# A minibinder for a DUF433 protein

The binder covers a surface with two neighbouring parts on its target, a DUF433 domain-containing protein from Cyanophyceae. One is the face of a long helix, lined with tyrosines, leucines, a cysteine and several polar side chains. The other is a largely polar patch of loops and shorter helices, bearing both arginines and acidic residues.

Target sequence: MSTTLTDIGTLIVSTPGICGGRPRITGTRMSVMSIAIDYNAGMTVEEILQEFPHLNLGQIYAALTYYHVNKFSIDQEITAYYEECDRLEKEQLNSLLASALKTKINPLLYKNKGVKDSSKN

Starting binder sequence: TPPYEDLSKESVKEIAREIAANPEKGIPPFRVGFDFFREAYEFDDPRENVEYVKIFILEYIKYLKNN

Folding the sequences together gives this model.
């Protein structure tokens, strides 16, 4: 036997203490959630491969297959991720505003720069 | 940038300037920063990268003001 066949199920793993226990590509810190976010934003598999040159097509397709089979759970992870991003943004903007009032730096100008964070954008 | 490379304040600022040179319209700077570090450094928990994102945001904003 000159070649080892891979059980596709071994390409995704969840490990307590790594990526918060979230599903990830085996041997990497690339979570299924992270791949799903880029895919849902409109990136093709080819674009994802170009962006992450340490991955191969089998790994990317395994992550996307896992996402679609476990969509409810992964969508909850995505929601939680962006809710935490929004919470941290609000917390940090309040800190930057306080600093700007003391020093005349204008980070306040960025509070409404873009569209609201929503799934359509 | 490959995952697991050491981050420095200076490298984060350089990254911010490179991204700000071709900014995505309508995306808040904090979202740009969190998404970059999630993708490039596999920081999929924003609490782990917020200090880097803060450095990124200040330089990103500074670049946009000056260019």
């Amino acid at each position: 036997m000159s070649t080892t066949l891979t059980d596709i199920g071994t390409l995704i793993v969840s490990t307590p203490g790594i990526c918060g226990g979230r599903p990830r590509i085996t041997g990497t810190r690339m979570s299924v959630m992270s791949i799903a976010i880029d895919y849902n934003a409109g990136m093709t598999v080819e674009e994802i491969l170009q962006e992450f040159p340490h991955l191969n097509l089998g790994q990317i397709y395994a992550a996307l297959t896992y996402y679609h089979v476990n969509k409810f759970s992964i969508d909850q992870e995505i929601t939680a991720y962006y809710e935490e991003c929004d919470r941290l943004e609000k917390e940090q903007l309040n800190s930057l505003l306080a600093s700007a009032l003391k020093t005349k730096i204008n980070p306040l100008l960025y509070k409404n720069k873009g569209v609201k964070d929503s799934s359509k954008n | 940038t490959p995952p697991y490379e050491d981050l420095s304040k200076e490298s984060v600022k350089e990254i911010a300037r490179e991204i700000a040179a071709n900014p995505e319209k309508g995306i808040p700077p904090f979202r740009v920063g969190f998404d970059f570090f999630r993708e490039a450094y596999e920081f999929d928990d924003p609490r782990e990268n917020v200090e880097y994102v803060k450095i990124f945001i200040l330089e990103y904003i500074k670049y946009l003001k000056n260019n």

Structures and outcomes here are computed rather than measured, with each effect reflecting how a predicted interface is rated. The binder meets the target mainly through helix 2, helix 3 and the loop connecting them. Each variant is compared with the current lead, the best design up to that point.

## The connecting loop

What happens when binder Phe43, a loop residue with no steady target contact, changes to Ser?

Result: Computed binding goes up, and Ser43 is carried forward. The serine only grazes target Arg29, so direct contact hardly explains the gain. A small polar side chain may suit this loop better than an aromatic ring.

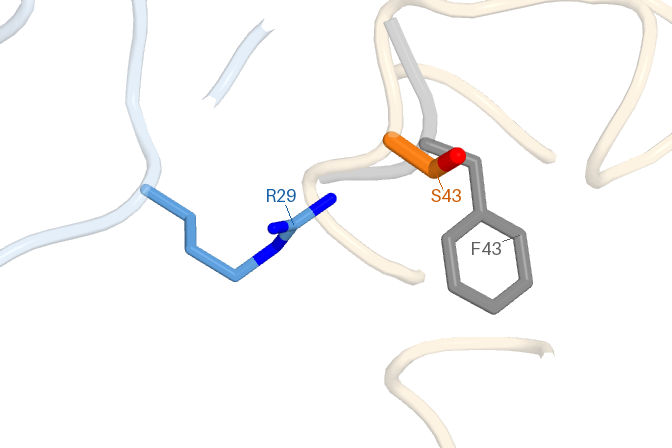
Phe43 to Ser beside target Arg29, with the old side chain in gray, the new one in orange and target residues in blue. Throughout, dashed lines are the polar contacts of just the one model drawn; the text goes by what most predictions agree on, which may be fewer bonds.

Binder Asp44 forms a salt bridge with target Arg22, hydrogen bonds to Ser31 and rests against Met33. What does Asp44 to Tyr do?

Result: The substitution is predicted to be very harmful, and the binder can no longer be placed reliably on the target. Tyrosine removes the negative charge facing Arg22 and may be too large for the site.

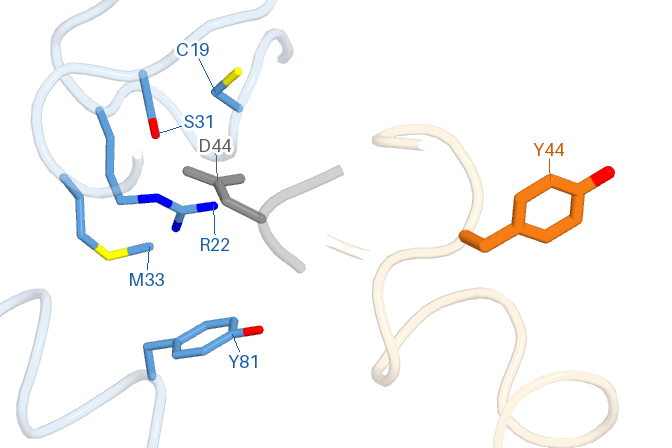
Asp44 to Tyr, with target Arg22, Ser31 and Met33.

How does Asp44 to His fare among the same target partners?

Result: Computed binding again drops steeply, leaving the binding mode uncertain. Histidine and tyrosine can both form hydrogen bonds, so the two variants suggest that aspartate's charge, compact shape or both are what matter.

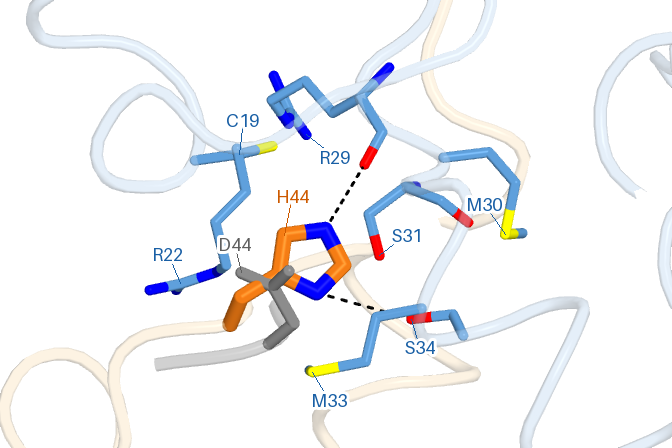
Asp44 to His, with target Cys19, Arg22, Ser31 and Met33.

## The faces of helices 2 and 3

In the current lead, Phe30 of helix 2 lies against target Glu89, Gln92 and Leu96. What follows from Phe30 to Asp?

Result: This variant is predicted to bind far more weakly and yields no dependable model of the complex. Aspartate probably gives up the ring's broad packing surface while bringing a negative charge near target Glu89.

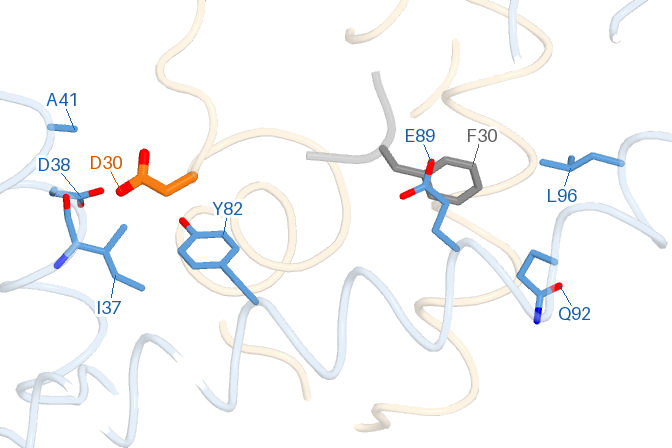
Phe30 to Asp, with target Glu89, Gln92 and Leu96.

Binder Glu48, in helix 3, makes a salt bridge with target Arg29. What is the effect of Glu48 to Arg?

Result: The change is predicted to be strongly deleterious. The binder's position becomes uncertain, but a likely cause is that reversing the charge turns attraction to Arg29 into repulsion.

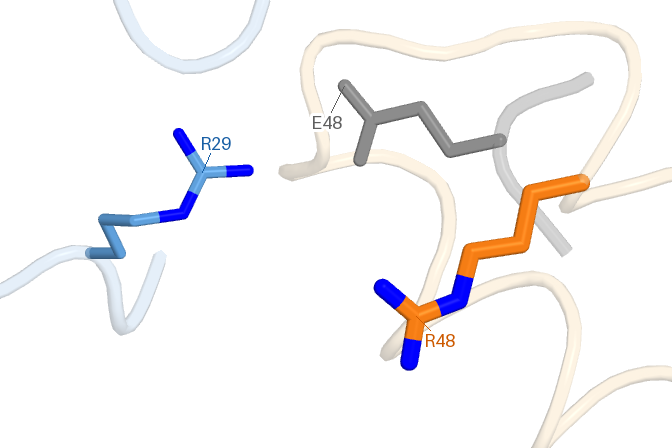
Glu48 to Arg, with target Arg29.

Further along helix 3, Val50 sits against target Leu88 and Gln92. How does Val50 to Lys compare?

Result: Computed binding goes down. Lys50 still touches Leu88 and makes a backbone hydrogen bond to Gln92, but binder Lys54 loses its packing against that glutamine. A compact nonpolar side chain seems to fit here better than a long, charged one.

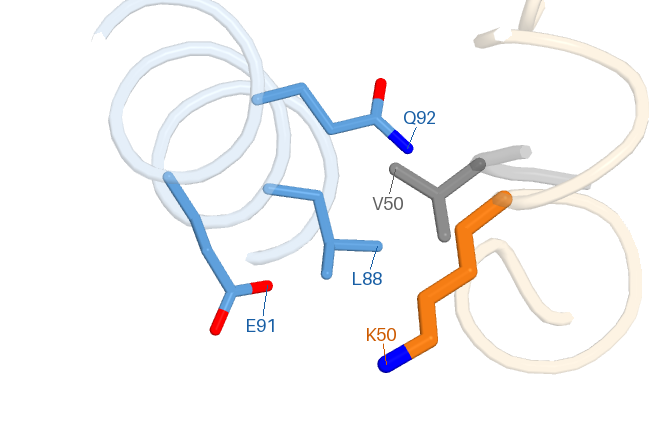
Val50 to Lys, with target Leu88, Glu91 and Gln92.

Binder Arg31, in helix 2, leans on target Tyr82. What comes of Arg31 to Ile?

Result: Much weaker binding is predicted, with no trustworthy arrangement of the two proteins. Short, branched isoleucine may lack the reach or the positive charge that suits arginine to an aromatic ring with acidic neighbours.

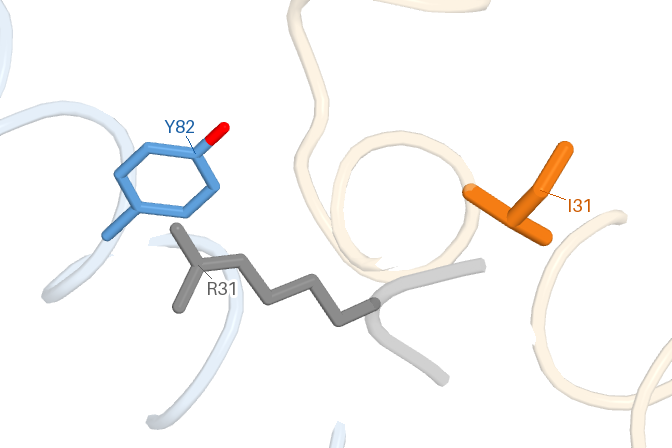
Arg31 to Ile, with target Tyr82.

Pro46, early in binder helix 3, nestles among target Tyr81, Glu84, Cys85 and Leu88. What does Pro46 to Ala do?

Result: Computed binding falls sharply, and the new contacts cannot be assigned with confidence. Alanine probably fills less of this space, and it lacks the ring that restrains the backbone at the start of the helix.

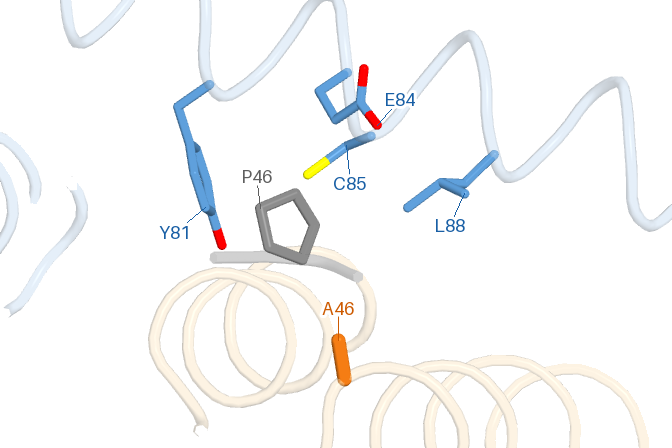
Pro46 to Ala, with target Tyr81, Glu84, Cys85 and Leu88.

Binder Phe34, in helix 2, covers target Cys85 and Leu88 while its backbone hydrogen bonds to Tyr81. What happens with Phe34 to Tyr?

Result: A single added hydroxyl is predicted to be very harmful, and the binder finds no reliable placement. The hydroxyl may crowd this nonpolar contact or become buried without a hydrogen-bonding partner.

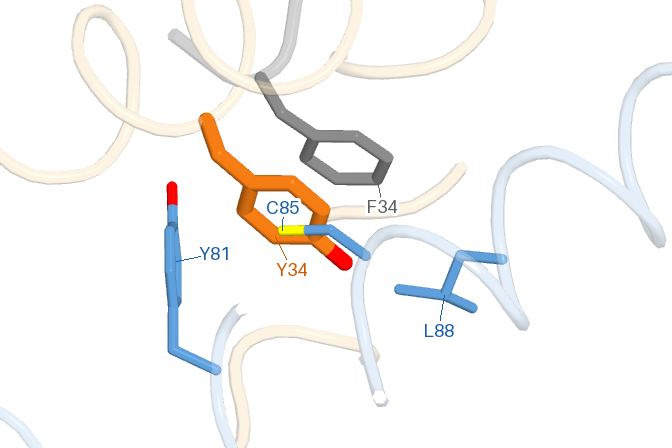
Phe34 to Tyr, with target Tyr81, Cys85 and Leu88.

Back at the binder proline that meets target Tyr81, Glu84, Cys85 and Leu88, how does Pro46 to Leu fare?

Result: The variant is predicted to bind far more weakly, and its docking is unresolved. Since both smaller alanine and larger leucine do poorly, proline's particular shape or backbone restraint probably matters more than nonpolar bulk.

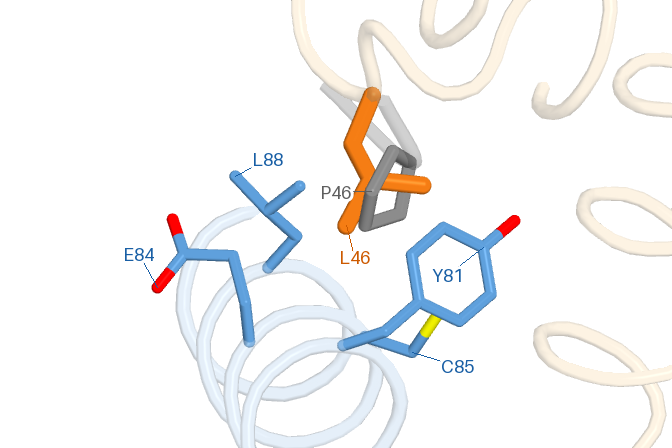
Pro46 to Leu, with target Tyr81, Glu84, Cys85 and Leu88.

Binder Asp35, in helix 2, hydrogen bonds to target Tyr82. What is the effect of Asp35 to Leu?

Result: There is a large fall in computed binding, and no dependable complex emerges. Leucine cannot make that hydrogen bond, although the cost could instead come from placing a nonpolar group in polar surroundings.

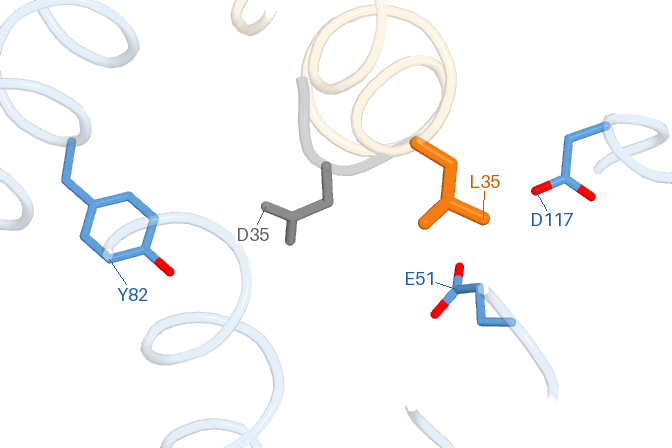
Asp35 to Leu, with target Glu51, Tyr82 and Asp117.

Binder Ile57, in helix 3, has no consistent contact with the target. What follows from Ile57 to Val?

Result: The variant is predicted to bind much more tightly, and Val57 joins Ser43 in the current lead. Valine makes no steady target contact either, so the contacts do not explain the gain. Removing one carbon might adjust how the binder's own helices settle together.

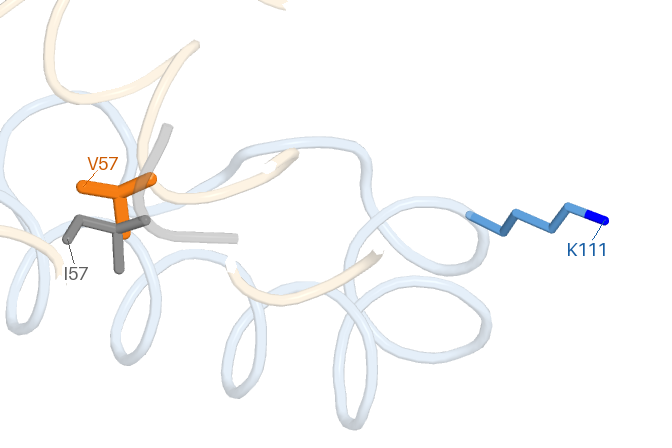
Ile57 to Val, with target Lys111.

In this lead, binder Arg31 still rests on target Tyr82. What does Arg31 to Tyr do?

Result: The substitution is predicted to be highly deleterious. The binder shifts, and Tyr31 meets target Lys116 instead. Binder Phe30 and Val57 gain contact with target Leu96, and binder Ile61 with target Ile105, while binder Val50 loses target Gln92. Together with the isoleucine variant, this suggests that arginine's flexible, charged side chain helps hold the binder in register.

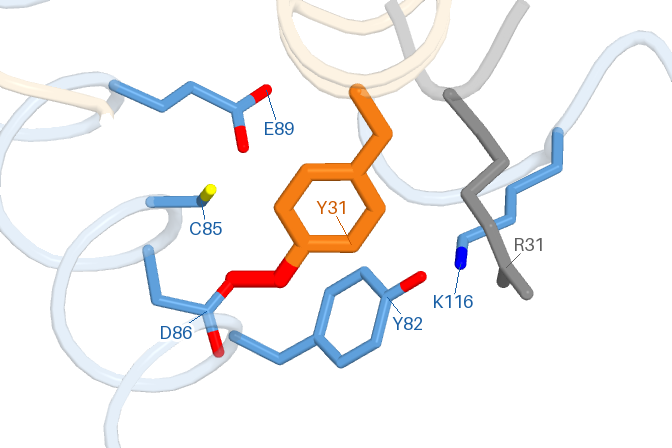
Arg31 to Tyr, with target Tyr82, Asp86 and Lys116.

## The N-terminal loop and the polar side of helix 2

Thr1, at the binder's N terminus, has no steady partner on the target. How does Thr1 to Trp compare?

Result: Weaker binding is predicted. The tryptophan merely brushes target Arg29, which does little to explain the loss, though a large ring left mostly exposed may be unfavorable.

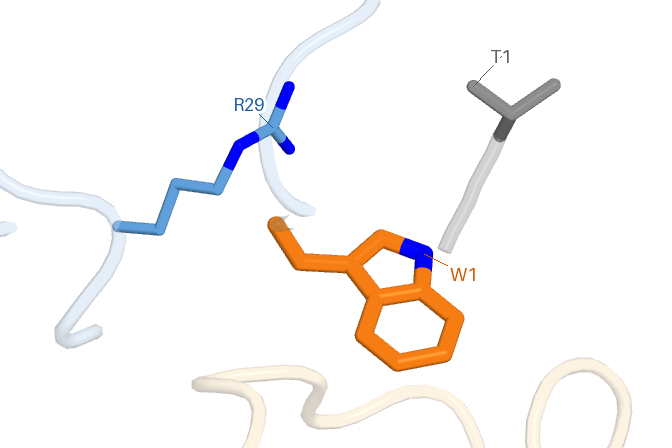
Thr1 to Trp, with target Arg29.

Binder Asp35 retains its hydrogen bond to target Tyr82 in the current lead. What happens with Asp35 to Lys?

Result: The change is predicted to be beneficial, and Lys35 is kept. It makes only glancing contact with target Tyr81, so the hydrogen bond to Tyr82 appears dispensable. Aspartate and lysine both do well where leucine, tried in an earlier lead, does not, which suggests a preference for a charged, well-solvated side chain. Lysine may also complement the acidic target surface nearby.

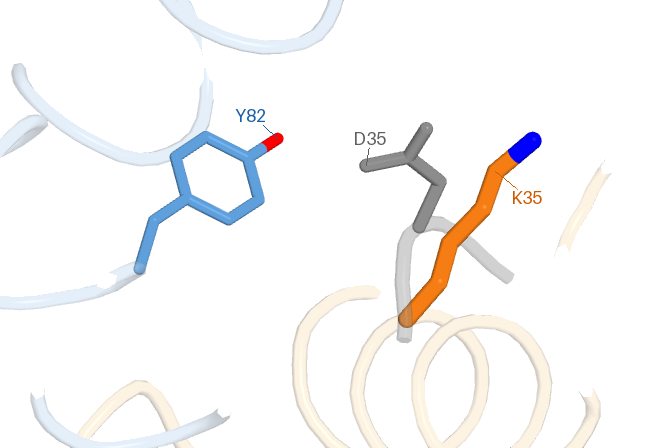
Asp35 to Lys, with target Tyr82.

Binder Pro3, in the N-terminal loop, lies against target Arg29. What comes of Pro3 to Tyr?

Result: Computed binding goes down by a wide margin, and the binder's placement is in doubt. Proline may hold this loop in a shape that fits beside Arg29, one that bulkier, less restrained tyrosine does not preserve.

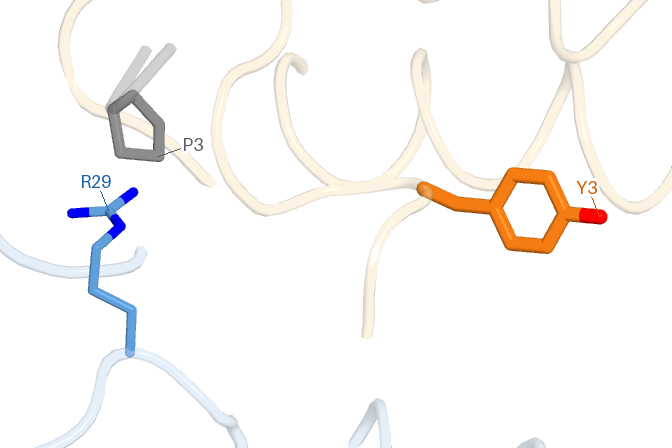
Pro3 to Tyr, with target Arg29.

Binder Arg38, in helix 2, forms a salt bridge with target Asp38. It also hydrogen bonds to the side chain and backbone of target Ser34 and lies against Ser34, Ile37 and Tyr81. What is the effect of Arg38 to Leu?

Result: This variant is predicted to bind far more weakly, with no well-defined binding mode. Leucine can supply neither the salt bridge nor the hydrogen bonds, which probably accounts for the loss.

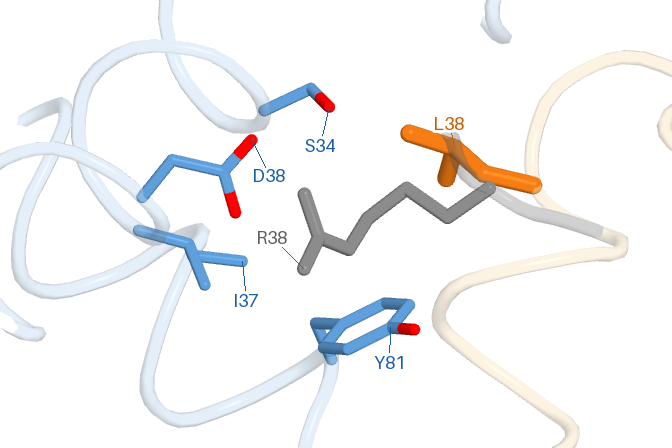
Arg38 to Leu, with target Ser34, Ile37, Asp38 and Tyr81.

## The whole interface

The best design of the series combines Phe43 to Ser, Ile57 to Val and Asp35 to Lys. It is predicted to bind much more tightly than the starting binder, and its interface is modelled with confidence.

Final binder sequence: TPPYEDLSKESVKEIAREIAANPEKGIPPFRVGFKFFREAYESDDPRENVEYVKIFVLEYIKYLKNN

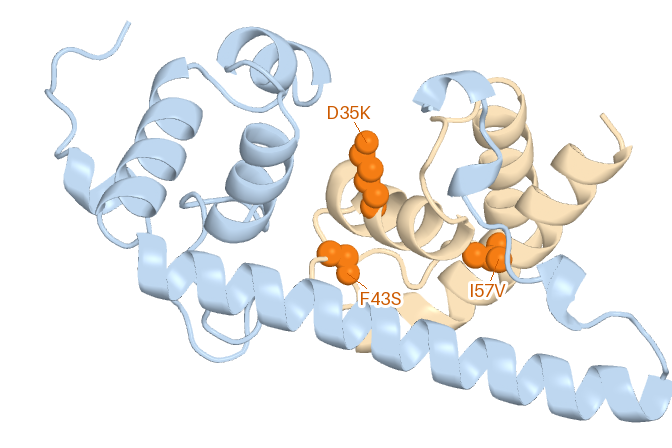
The final complex, with the target in pale blue, the binder in pale orange and side chains that differ from the start as orange spheres.

Against the target's long helix, the predictions favor closely fitted nonpolar side chains. Binder Phe30 covers target Glu89, Gln92 and Leu93, and binder Phe34 covers Cys85 and Leu88. Rigid Pro46 and compact Val50 complete this side of the binder.

At the polar sites, they favor complementary charges with the appropriate reach. Binder Asp44 pairs with target Arg22, and binder Arg38 with target Asp38. Binder Arg31 rests on target Tyr82 and, in the final model, forms a salt bridge with Asp86. Near target Arg29, binder Pro3 and Glu48 are preferred to the replacements tried, although the Glu48 salt bridge is absent from the final model. Binder Glu42 hydrogen bonds to target Arg29, Met30 and His54, but no variant tests its importance.

At binder positions with little direct contact, the predictions favor small, polar Ser43, charged Lys35 and the shorter Val57. They argue against removing or reversing the paired charges, replacing either contacting proline, adding a hydroxyl to Phe34, putting charge at positions 30 or 50, and placing large nonpolar side chains at positions 1 or 35.